# An antibody Fv against a Mesorhizobium DUF982 protein

The target was a DUF982 domain-containing protein from an unclassified Mesorhizobium, possibly a single domain of it: MEGDVRHNISDVQAAREQLVQWTKRGPKWYLAAGACLASIDGKLPPHVARRAFIEAGIEEGTLLYDPEG

The starting Fv had these heavy and light chains: VH: QVQLQQSGAELVKPGASVKLSCKASGYTFTDYQIQWVKQRPGQGLEWIGEIWPAIGLINYNQKFKGKATLTVDTSSSTAYMQLSSLTSEDSAVYYCANREDVIAYWGQGTTLTVSS VL: DVVMTQTPLSLPVSLGDQASISCRSSQSLSDSFNPNPLHWYLQKPGQSPKLLIYKVSNRASGVPDRFSGSGSGTDFTLKISRVEAEDLGVYFCSQSRILSATFGGGTKLEIK

Residues are numbered sequentially along each chain, not by an antibody scheme. All structures and binding effects here were computed, and none was tested experimentally.

## The site

The site was largely helical, centered on target P27 to A38. Heavy CDR1 and CDR3 met target P27, K28 and Y30, while heavy CDR2 ran from target L31 toward L44 and V48. Light CDR3 lay over target A33 to A38. Light F33 occupied a mostly hydrophobic pocket formed by target R16, L19, V20, W29, A33 and L37, with a backbone hydrogen bond to target R25.

Each trial was compared with the parent, the best design up to that point.

## Heavy CDR2, heavy CDR3 and light CDR1

Trial 1 combined heavy N59R, heavy E100D and light F33L. Heavy N59 had grazed target K43, heavy E100 had rested on target P27 and Y30, and light F33 had filled the pocket. Predicted binding was much weaker. No reliable pose emerged, so the loss could not be traced to any one substitution.

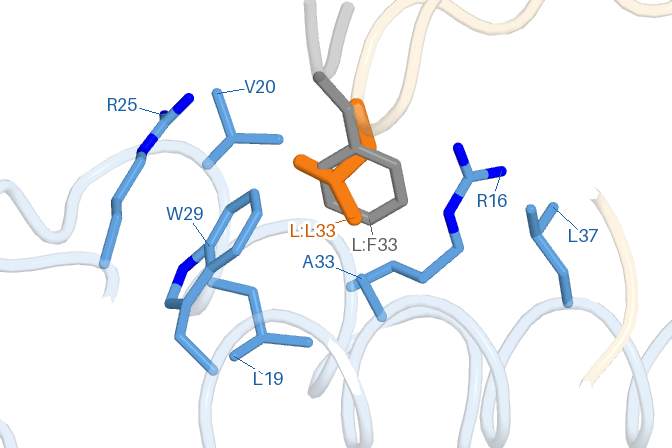
Light F33L among target R16, V20, W29 and L37, with the old side chain gray, the new one orange and the target blue. The close-ups each come from a single predicted structure, whose polar contacts are dashed; a bond that most other predictions lack is treated as absent in the text.

Trial 2 paired heavy L57Y, at a contact with target A38, with light S32D, at a contact with target V20. The variant was predicted to bind far worse. Its placement on the target was uncertain, leaving no contacts to explain why.

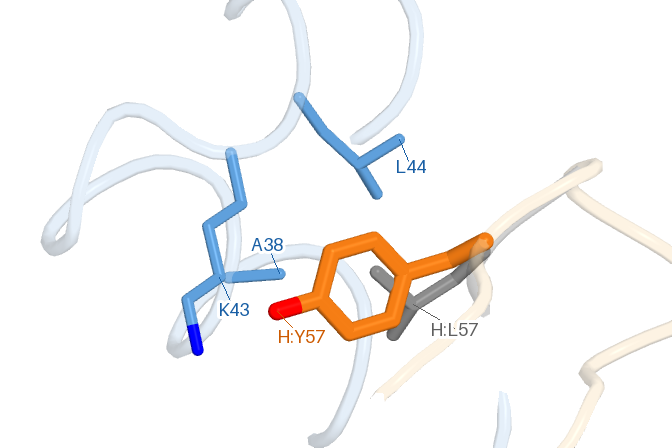
Heavy L57Y near target A38, K43 and L44, overlaid on the parent's pose.

Trial 3 took light S32D with heavy E100Q and D101E. Light S32 had touched target V20, heavy E100 had touched target P27 and Y30, and heavy D101 had hydrogen-bonded to that tyrosine. The combination was predicted to boost binding and became the parent. The new residues kept the same contacts. Moving a negative charge from heavy CDR3 to light CDR1, near target R16, may have helped, although no substitution was isolated.

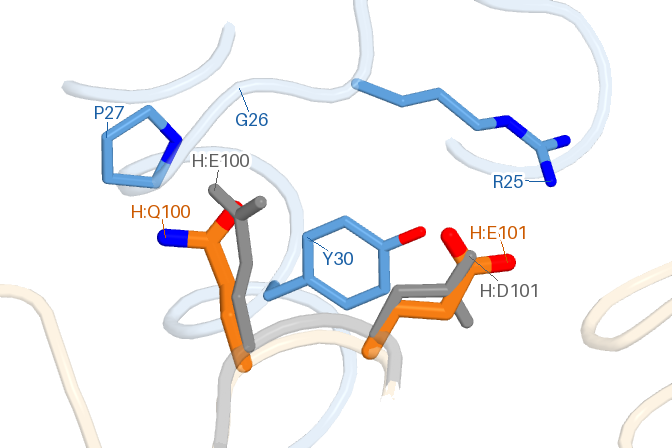
Heavy E100Q and D101E beside target P27 and Y30.

## The W29 pocket and the L31 surface

Trial 4 introduced heavy Q33M, light D32E and light F33I. Heavy Q33 had skimmed target L31, and the light pair had covered target V20 and the pocket. Together they were predicted to be severely damaging. Light E32 had no stable contact, light I33 lost target L19, L37 and the R25 hydrogen bond, and light L99 left target A38. Isoleucine probably could not span the space the ring had filled.

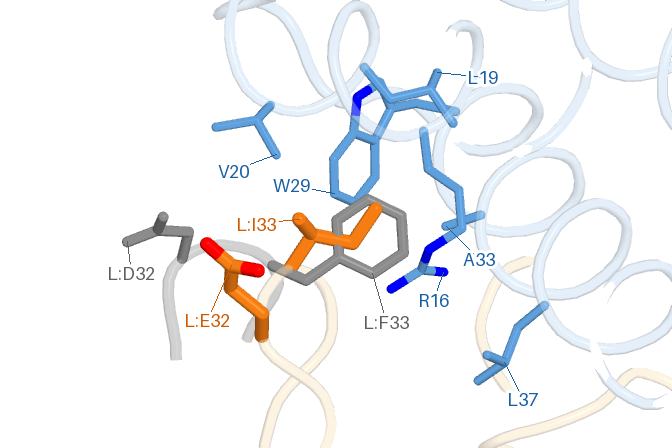
Light F33I and D32E with target L19, V20, W29 and L37.

In trial 5, heavy A54F and I55E replaced residues lying against target L31 and against target A35 and V48, respectively. Predicted binding fell sharply. No dependable pose was found, but a carboxylate on that nonpolar surface, or crowding by the ring, could have been responsible.

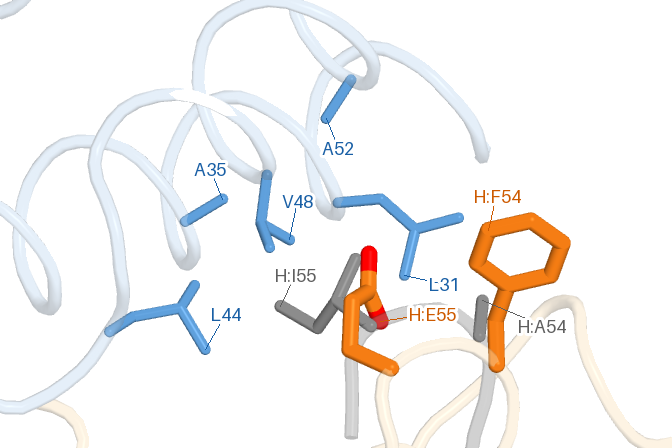
Heavy I55E and A54F near target L31, A35 and V48, overlaid on the parent's pose.

Trial 6 made heavy Q33I at the edge of target L31, light F33V in the pocket, and light L99N over target L37 and A38. This design was predicted to bind much worse. Valine's packing reached only target R16 and W29, and asparagine traded leucine's packing for a hydrogen bond to the target G34 backbone. Contacts around target Y30 rearranged, with heavy I33 arriving and heavy E101 losing its hydrogen bond. The new polar contacts apparently could not repay the lost hydrophobic burial.

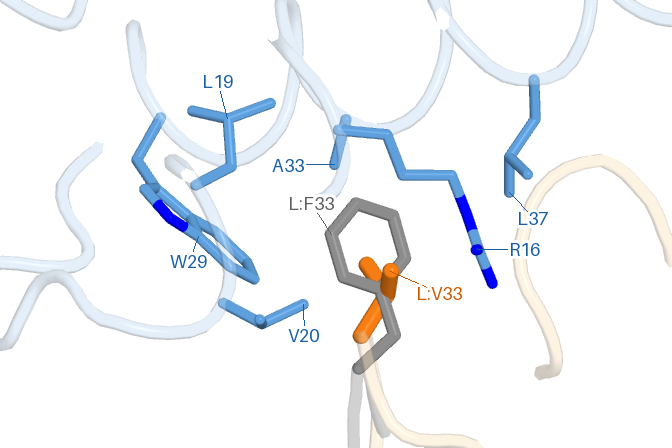
Light F33V with target R16, W29 and the surrounding pocket.

Trial 7 tested light D32L and F33T, again at target V20 and the pocket. Predicted binding was far weaker. Leucine only brushed target V20 and R25, while threonine kept the backbone hydrogen bond but none of the packing. That bond alone seemed insufficient.

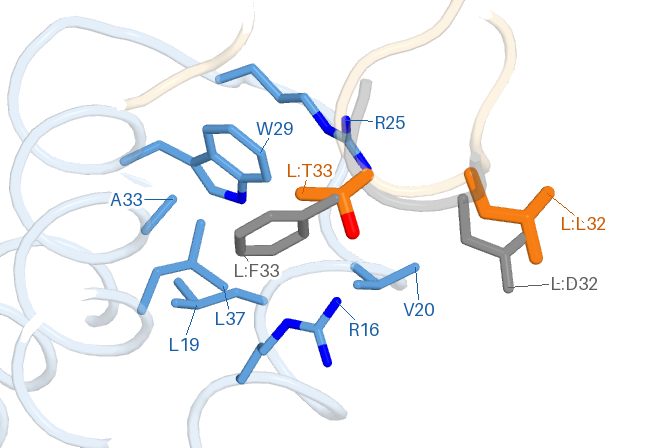
Light F33T and D32L near target V20, R25 and W29.

## Around target A38 and K28

Trial 8 brought together heavy T30M, heavy L57F and light L99K. Heavy T30 had made a glancing contact with target L31, and both leucines had touched target A38, with light L99 also on target L37. The set was predicted to diminish binding greatly. Heavy M30 made no lasting contact, whereas heavy F57 extended to target K43 and L44. Light K99 lost target A38 but formed a salt bridge with target D41, perhaps a poor exchange on a nonpolar surface.

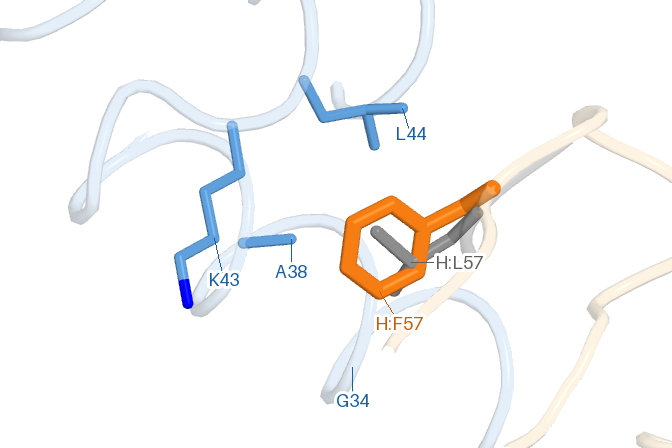
Heavy L57F beside target A38, K43 and L44.

Trial 9 joined heavy D31I with light P35Q. The aspartate had packed against target P27 and paired with target K28, and the proline had lightly touched target R25. The pair was predicted to be highly damaging. Without a trustworthy pose, the cause stayed open: isoleucine could not form the salt bridge, and removing proline may have loosened light CDR1.

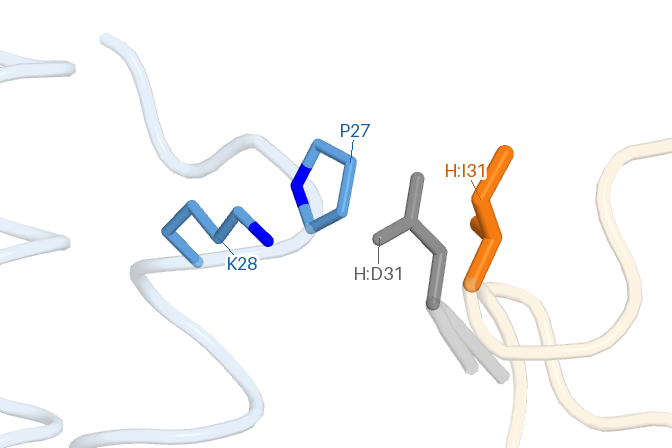
Heavy D31I near target P27 and K28, overlaid on the parent's pose.

Trial 10 applied heavy D31S at the same salt bridge and light F33M in the pocket. Predicted binding was weaker. Serine kept target P27 but lost K28, and methionine retained the pocket contacts except target L19. The long, nonpolar methionine may have partly stood in for phenylalanine.

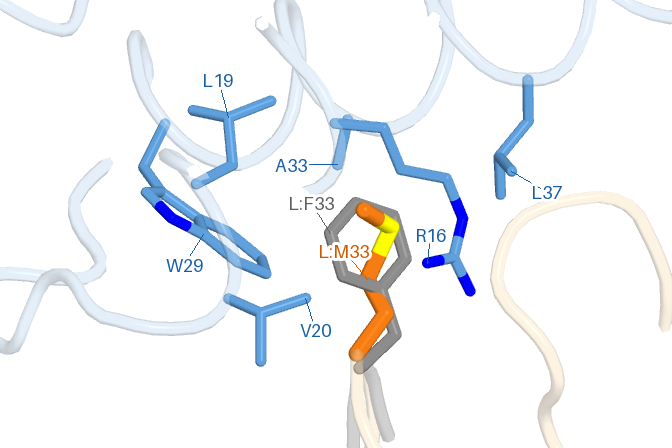
Light F33M among target L19, V20, W29 and L37.

## Light CDR3 and CDR1

Trial 11 changed the proline bordering target R25 and the leucine on target L37 and A38, through light P35L and L99F. The result was predicted to bind far worse. The pose shifted, placing light L35 on target W29 and Y30 and light F99 on target L44. Heavy D31, W52 and A54 lost their packing on target P27, G34 and L31, respectively, suggesting that the larger residues had displaced the heavy chain.

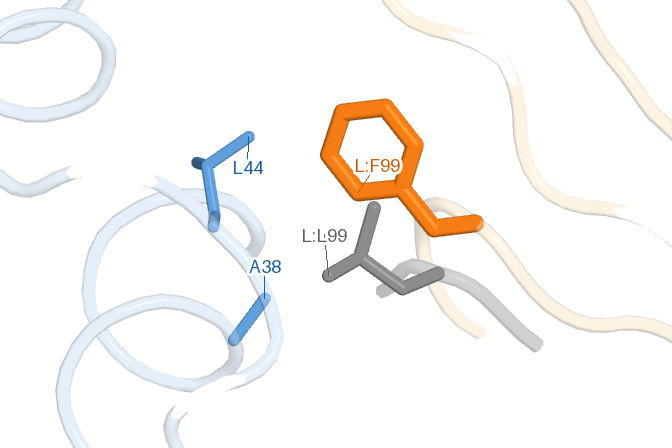
Light L99F near target A38 and L44, with the parent overlaid on the new pose.

Trial 12 revisited those two contacts with light P35V and L99P. These were predicted to diminish binding. Neither new residue held the target steadily, although light I98 gained target Y30. Uncovering target L37 and A38 was a likely cost.

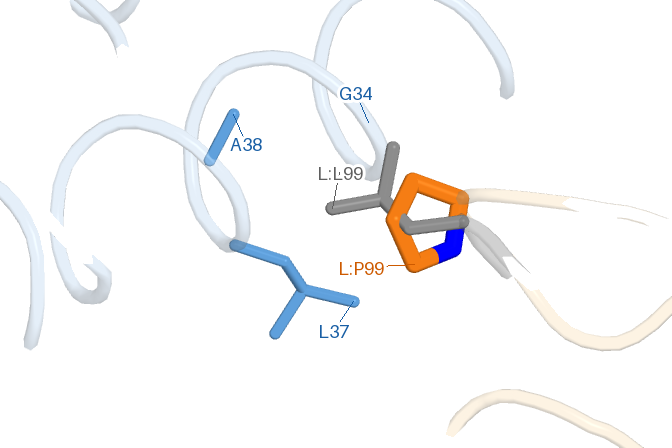
Light L99P opposite target G34, L37 and A38.

Trial 13 combined light F33L in the pocket with light L99K over target L37 and A38. Predicted binding dropped steeply. Leucine lost target L19, V20 and A33. Lysine again paired with target D41, but now also approached the positive target K43, so repulsion may have compounded an underfilled pocket.

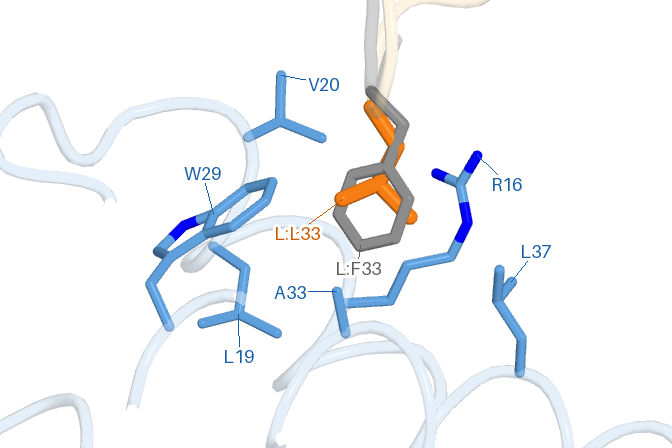
Light F33L with target L19, V20, W29 and A33.

## The heavy loops from target P27 to L44

Trial 14 installed heavy T30L, A54L and Q100L. Heavy T30 had grazed target L31, A54 had packed against it, and Q100 had lain on target P27 and Y30. The leucines were predicted to be tolerated, with essentially no change, and the parent was retained. Each kept its predecessor's contacts, so the added hydrophobic bulk apparently found nothing more to bury.

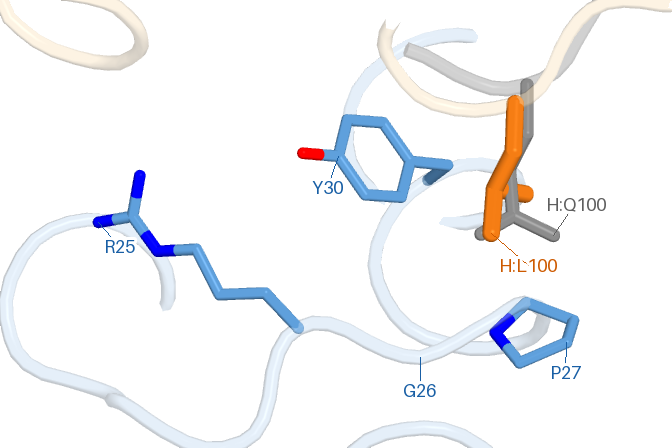
Heavy Q100L beside target P27 and Y30.

Trial 15 paired heavy L57Y, on target A38, with heavy A104D, at a position without steady target contact. The pair was predicted to be advantageous and was carried forward. Tyrosine added target K43 and L44, while aspartate stayed off the target. The ring's reach plausibly helped, but aromatics here had also appeared in the losses of trials 2 and 8, so any benefit seemed to depend on context.

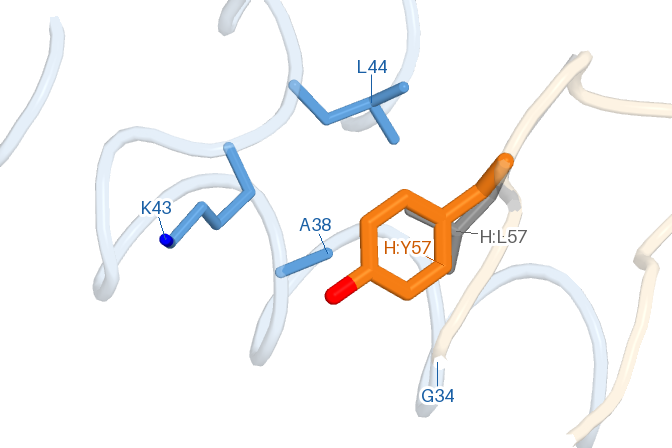
Heavy L57Y against target A38, K43 and L44.

Trial 16 made heavy W52F and light L38F. The tryptophan had covered target Y30, L31 and G34, and the leucine had made no stable target contact. Predicted binding was stronger, and this became the parent. Heavy F52 kept target L31 and G34 but lost Y30, heavy I55 lost target A35, and light F38 remained clear of the target. These contacts did not explain the gain.

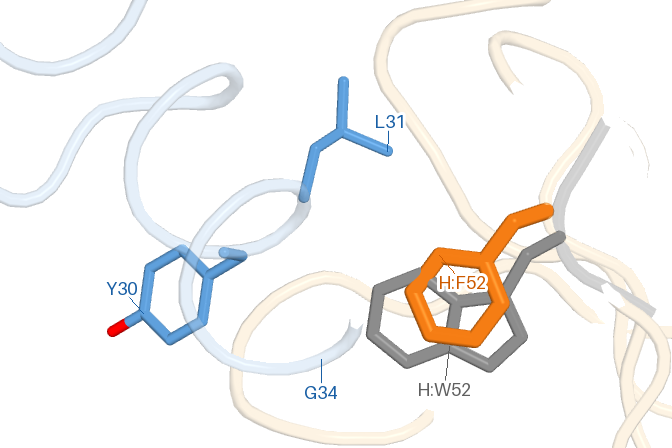
Heavy W52F with target Y30, L31 and G34.

## What the target favors

The best design, from trial 16, carried heavy W52F, L57Y, E100Q, D101E and A104D, plus light S32D and L38F: VH: QVQLQQSGAELVKPGASVKLSCKASGYTFTDYQIQWVKQRPGQGLEWIGEIFPAIGYINYNQKFKGKATLTVDTSSSTAYMQLSSLTSEDSAVYYCANRQEVIDYWGQGTTLTVSS VL: DVVMTQTPLSLPVSLGDQASISCRSSQSLSDDFNPNPFHWYLQKPGQSPKLLIYKVSNRASGVPDRFSGSGSGTDFTLKISRVEAEDLGVYFCSQSRILSATFGGGTKLEIK

It was predicted to bind far better than the start. In its confidently modeled interface, light D32 formed a salt bridge with target R16, although heavy K65 sat near the like-charged target K43.

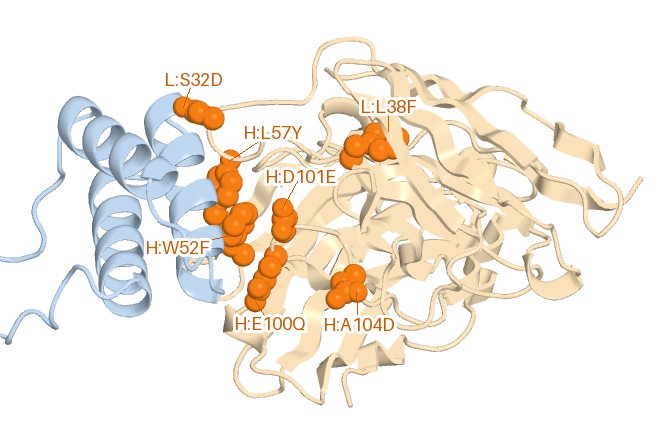
The final complex, with the target pale blue, the binder pale orange and side chains differing from the start as orange spheres.

The predictions favored phenylalanine at light 33 in the target W29 pocket, with light I98 and L99 covering the nonpolar surface around target L37. On the heavy chain, they favored aromatics at 52 and 57 over target L31, G34, A38 and L44, and a hydrophobic residue at 55 against target V48. The favored polar contacts were heavy D31 with target K28, heavy E101 with target Y30, and light D32 with target R16. Heavy 30, 54 and 100 accepted leucine together without predicted gain.

The predictions argued against smaller, nonaromatic residues at light 33, replacing light L99 or P35, neutralizing heavy D31, and placing a charge at heavy 55. Because every trial combined substitutions, these preferences remained inferences, best supported where the pattern recurred, at light 33 and 99.